Reading the interface of a minibinder for an inclusion body family protein

The target is an inclusion body family protein from Pseudomonadota, possibly a single domain of it: MVTVNSRVDSARASSHITINVMTVIDVAAIIDELKAQEKKLGQTPDTATSIGHKYIYMSSDDPRGWSVGNDPGNITLNAHVGDTLSFFCASTSDNSEYAAFIYRLTGGDPHLDPSHVEVIKLQNAAQPTPSNGYPFTTAPVAFSSCDAKVAQQGQAKNFYVWAALFTLDDSGEKQVLAGYVKWDPTVNVA

The starting design is an 86-residue minibinder: GNFYRRVINFRDFFLIVFLGPIRDASGRDVLRLSVLLVDKDRKGSQLMIDGVEAFKPVDYEIDGRRFRFTPYEDDAGNISIEVEQL

All structures here are modeled, and the effects on binding are computed estimates that no experiment has tested.

The binder lays several strands against the target. Its F3, R5, V7, F14, I16 and F18 cover a largely nonpolar patch formed by target M22, V24, Y57, F88 and T92. Binder R32, S34 and Q46 hydrogen-bond to the target's stretch from S60 to V68, while R42 rests near target K54. Each mutant is compared with the template, the best design so far. Changes always refer to binder residues.

What follows from R42→T with M48→F? On the fourth strand, R42 lies against target K54, Y55 and Y57, while M48 grazes G65 and W66.

Prediction: The mutant is far inferior by the score, with no reliable pose. Threonine may be too short to cover the tyrosines, or phenylalanine too rigid, but the effects cannot be separated.

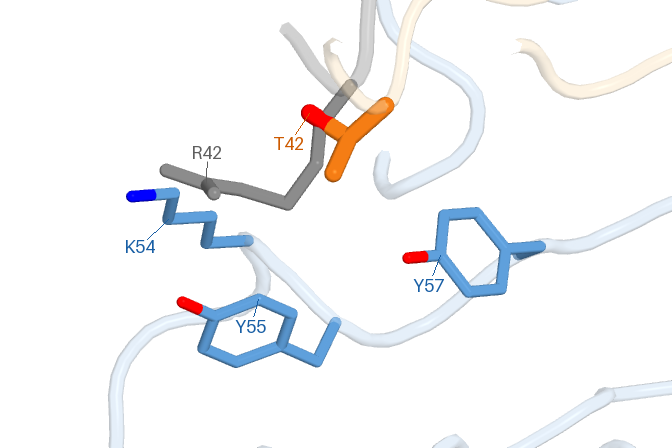
R42→T beside target K54, Y55 and Y57, with the old side chain gray, the new one orange and target residues blue. The close-ups each come from a single predicted structure, whose polar contacts are dashed; the text counts only contacts that most of the models share.

What does G20→K do on the second strand, where glycine makes no consistent contact with the target?

Prediction: The change is beneficial, and this mutant becomes the template. K20 forms a salt bridge with target D61, the likely source of the gain. Other contacts rearrange too: binder M48 reaches target P63, for example, as binder I22 leaves it.

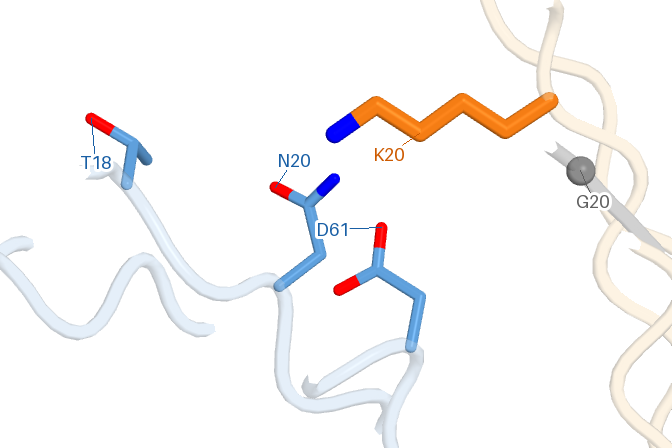
G20→K with target T18, N20 and D61.

How do Y4→F and M48→R fare together? Y4, on the first strand, has no regular target partner, whereas M48 now touches target D61, P63 and W66.

Prediction: The pair is strongly deleterious, and the model finds no dependable pose. Arginine might seem suited to a nearby aspartate, but its bulk may not fit here. The lost tyrosine hydroxyl could also matter.

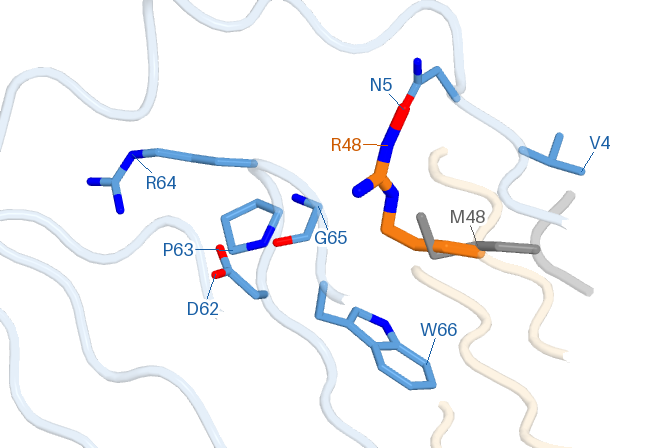
M48→R with target V4, N5 and the stretch from D62 to W66.

What happens with E82→D, on the seventh strand, where glutamate leans on target N132?

Prediction: The effect is neutral, and the template stays. Aspartate keeps the charge but only brushes target N132 and G133, suggesting that this peripheral contact contributes little.

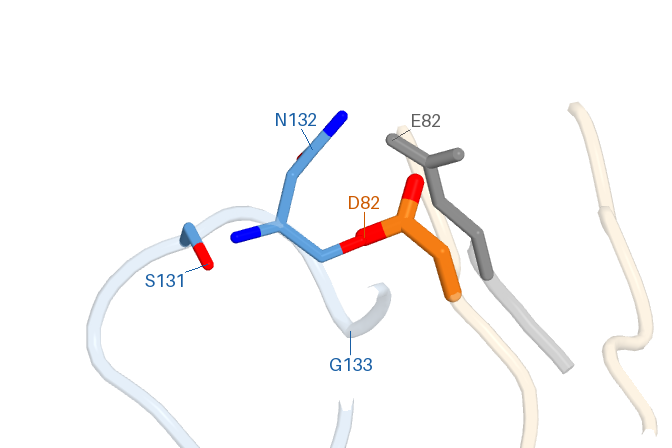
E82→D with target S131, N132 and G133.

What comes of F18→Q with M48→Q? F18, on the second strand, contacts target N20 and D61, and M48 sits against D61, P63 and W66.

Prediction: This mutant is superior by the score, and both changes carry forward. Q18 hydrogen-bonds to target S59. Q48 stays against target D61 and adds hydrogen bonds to W66 and the D62 backbone. Glutamine has roughly methionine's reach with a polar tip, which plausibly suits this loop, though neither change can take the credit alone.

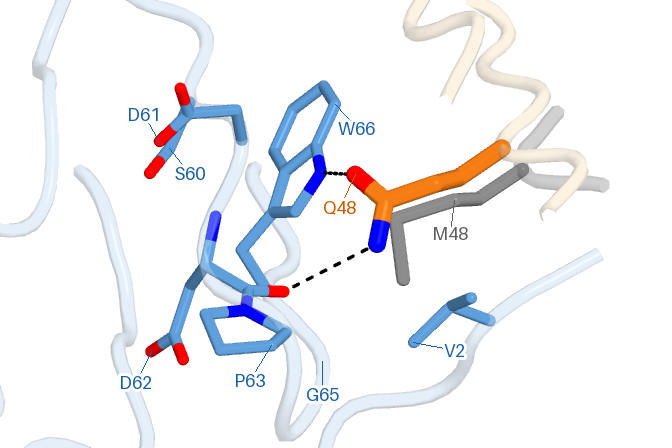
M48→Q with target V2, S60 to P63, G65 and W66.

How does the design respond to R6→W with Q46→F? R6, on the first strand, touches target P128. Q46, on the fourth, lies along target W66 and S67 and hydrogen-bonds to the backbone of W66 and V68.

Prediction: The result is far inferior by the score, and the pose becomes uncertain. Phenylalanine cannot replace glutamine's hydrogen bonds, a likely cost, although the tryptophan may contribute.

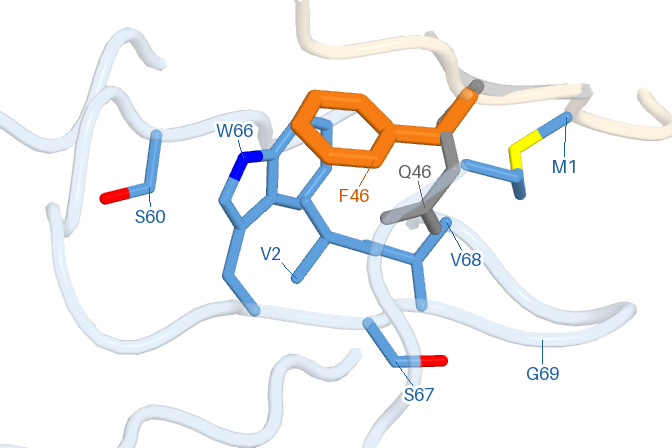
Q46→F laid onto the template's pose, with target M1, V2, S60 and W66 to G69.

What is the effect of F14→Y, on the second strand, where the ring nestles against target Y57 and T92?

Prediction: This single added hydroxyl is highly deleterious, leaving no trustworthy pose. The site may be too tight for it, or may bury it without a hydrogen-bond partner.

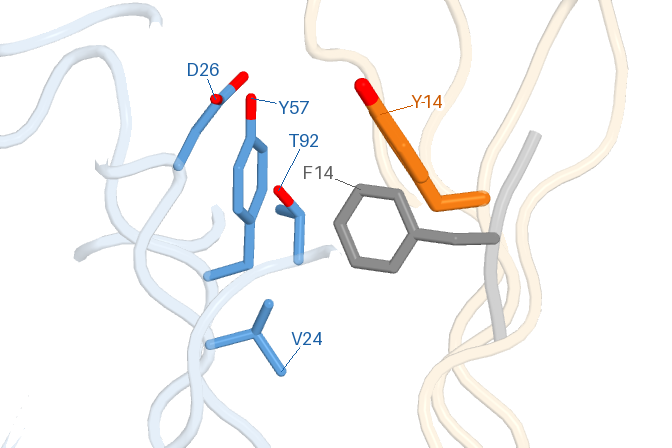
F14→Y with target V24, D26, Y57 and T92.

What about Q18→G with L36→M? Q18 hydrogen-bonds to target S59, and L36, on the third strand, contacts S59 and W66.

Prediction: By the score, the mutant falls far below the template and has no well-defined pose. Glycine removes a contacting side chain and can destabilize a strand, while methionine is more flexible than leucine. Either could be responsible.

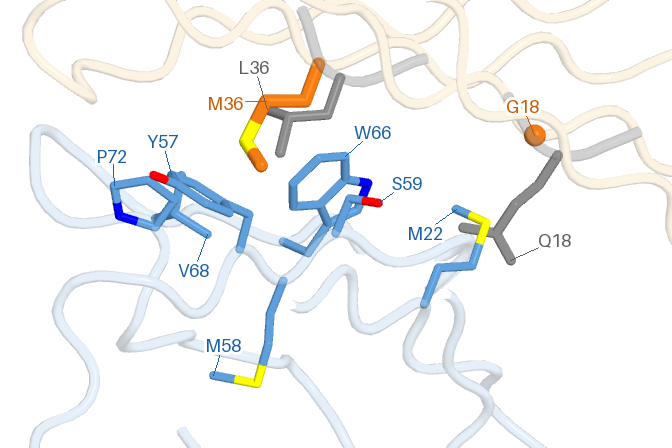
L36→M and Q18→G with target M22, Y57 to S59, W66, V68 and P72.

Where do S34→D and V35→L lead? Both sit on the third strand, with S34 hydrogen-bonded to the target's S60 backbone and touching D61, and V35 skimming W66.

Prediction: Together they are strongly deleterious. D34 bonds to target W66 instead of S60, L35 still only skims W66, and binder Q48 loses its bond to the target's D62 backbone. A negative charge near target D61 may disturb this network, though the leucine cannot be excluded.

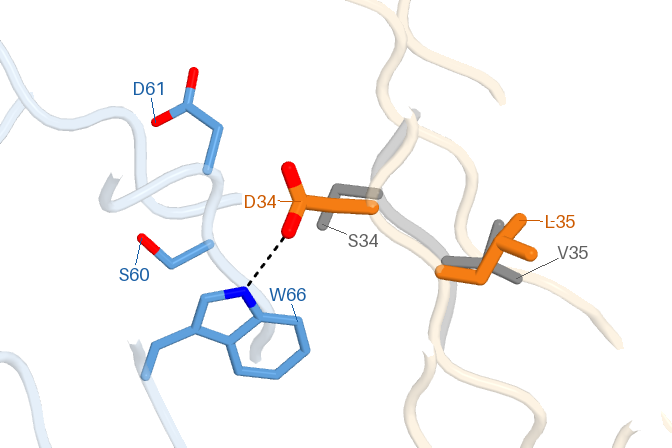
S34→D and V35→L with target S60, D61 and W66.

What does R42→E do, given that arginine lies against target Y55 and Y57 and close to the like charge of K54?

Prediction: The mutant is far inferior by the score, with no reliable pose. An opposite charge looks attractive beside lysine, but arginine's long chain and flat tip probably matter more, by covering the tyrosines. That reading also fits the earlier mutant containing T42.

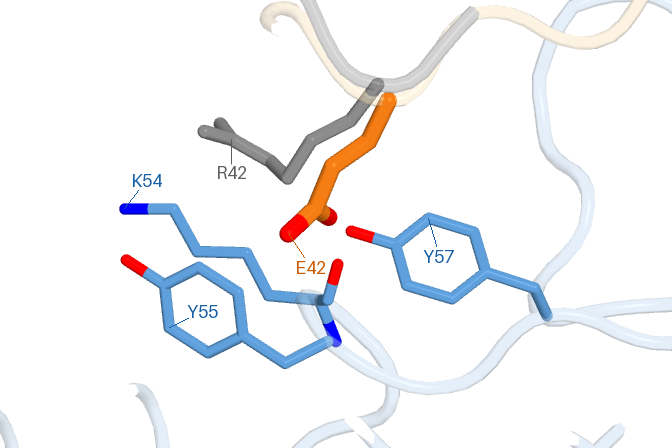
R42→E laid onto the template's pose, with target K54, Y55 and Y57.

How does G1→L fare in the binder's terminal loop, where glycine has no lasting target contact?

Prediction: The change is neutral and is not kept. Leucine reaches target F143, but a contact made from a presumably mobile chain end may add little.

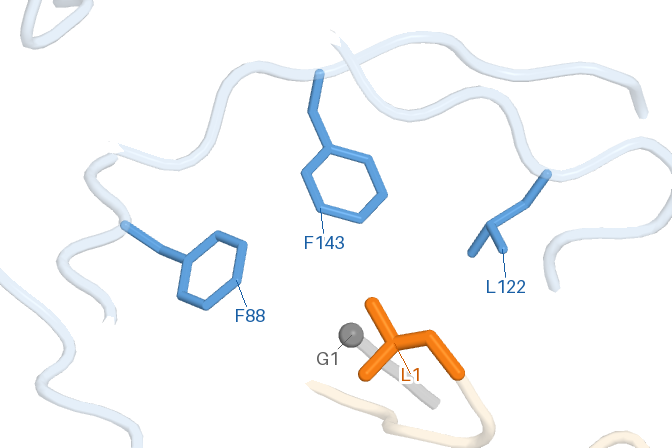
G1→L with target F88, L122 and F143.

What results from Q46→W, where glutamine rests on target W66 and S67 and bonds to the backbone of W66 and V68?

Prediction: The effect is severely deleterious, and no convincing pose emerges. Like phenylalanine before it, tryptophan is bulky and lacks an amide that both donates and accepts hydrogen bonds. Here the loss traces to position 46 alone.

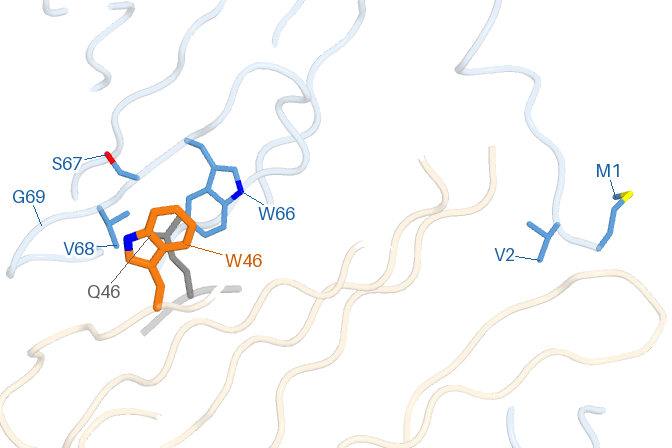
Q46→W with target M1, V2 and W66 to G69.

What happens when Q18→M replaces the glutamine that hydrogen-bonds to target S59?

Prediction: The mutant is superior by the score and becomes the template. M18 gives up that bond and packs against target N20, M22, S60 and D61, much as phenylalanine did at the start. Binder F55 and Y72 lose contact with target Y134. Flexible, nonpolar filling seems worth more here than the hydrogen bond.

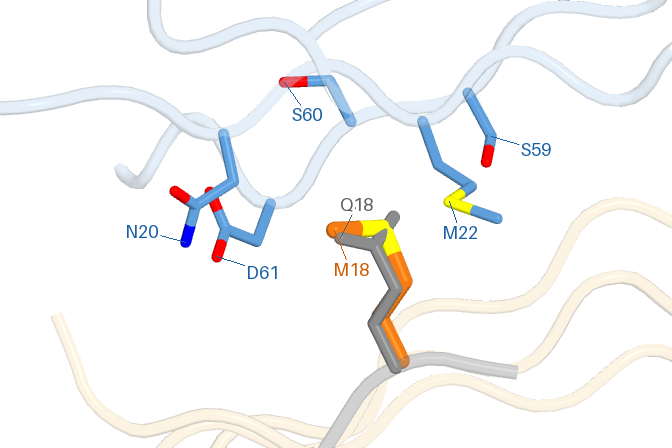
Q18→M with target N20, M22 and S59 to D61.

What does V38→W bring to the third strand, where valine sits against target Y57?

Prediction: The change is deleterious. Tryptophan keeps Y57 and also reaches target V2, V68 and P72, but the binder shifts. Its N9 loses a hydrogen bond to target T92, and its I16 leaves target Y57. The large ring appears to win local contacts at the expense of the overall fit.

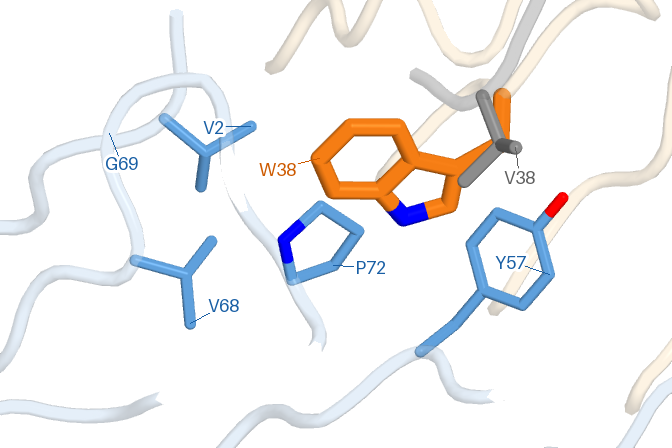
V38→W with target V2, Y57, V68, G69 and P72.

How do V7→T and S34→Q fare? V7, on the first strand, contacts target V24, T92 and D94, with a backbone hydrogen bond to D94. S34 bonds to the target's S60 backbone and touches D61.

Prediction: The pair is far inferior by the score, with no dependable pose. Threonine brings a hydroxyl to a partly nonpolar site, and glutamine may overfill serine's space, but their shares are unknown.

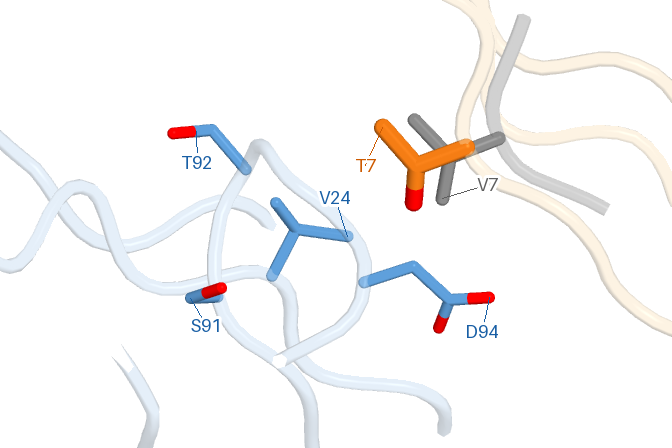
V7→T with target V24, S91, T92 and D94.

The best design overall carries F18→M, G20→K and M48→Q: GNFYRRVINFRDFFLIVMLKPIRDASGRDVLRLSVLLVDKDRKGSQLQIDGVEAFKPVDYEIDGRRFRFTPYEDDAGNISIEVEQL

It is far superior to the start by the score, and its interface is modeled with confidence. The salt bridge from K20 to target D61 is not a steady feature of this final model, so that explanation for its benefit remains tentative.

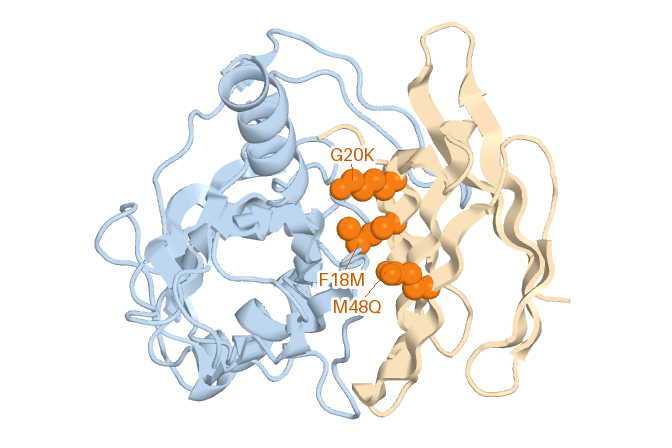
The final complex, with the target pale blue, the binder pale orange and side chains that differ from the start as orange spheres.

For this target, the predictions favor closely fitting nonpolar side chains over M22, V24, Y57 and T92: binder V7, F14, I16, M18 and V38, with L36 beside target S59 and W66. Along the target's S60 to V68 stretch, they favor uncharged hydrogen-bonding groups, with serine at binder position 34 and glutamine at 46 and 48, though the evidence for 34 and 48 comes from paired changes. Lysine is preferred over glycine at binder position 20, near target D61, and arginine over glutamate at 42, against the target's tyrosines. They disfavor a hydroxyl on F14, aromatic rings at 46 and tryptophan at 38, while the changes tried at peripheral positions 1 and 82 make little difference.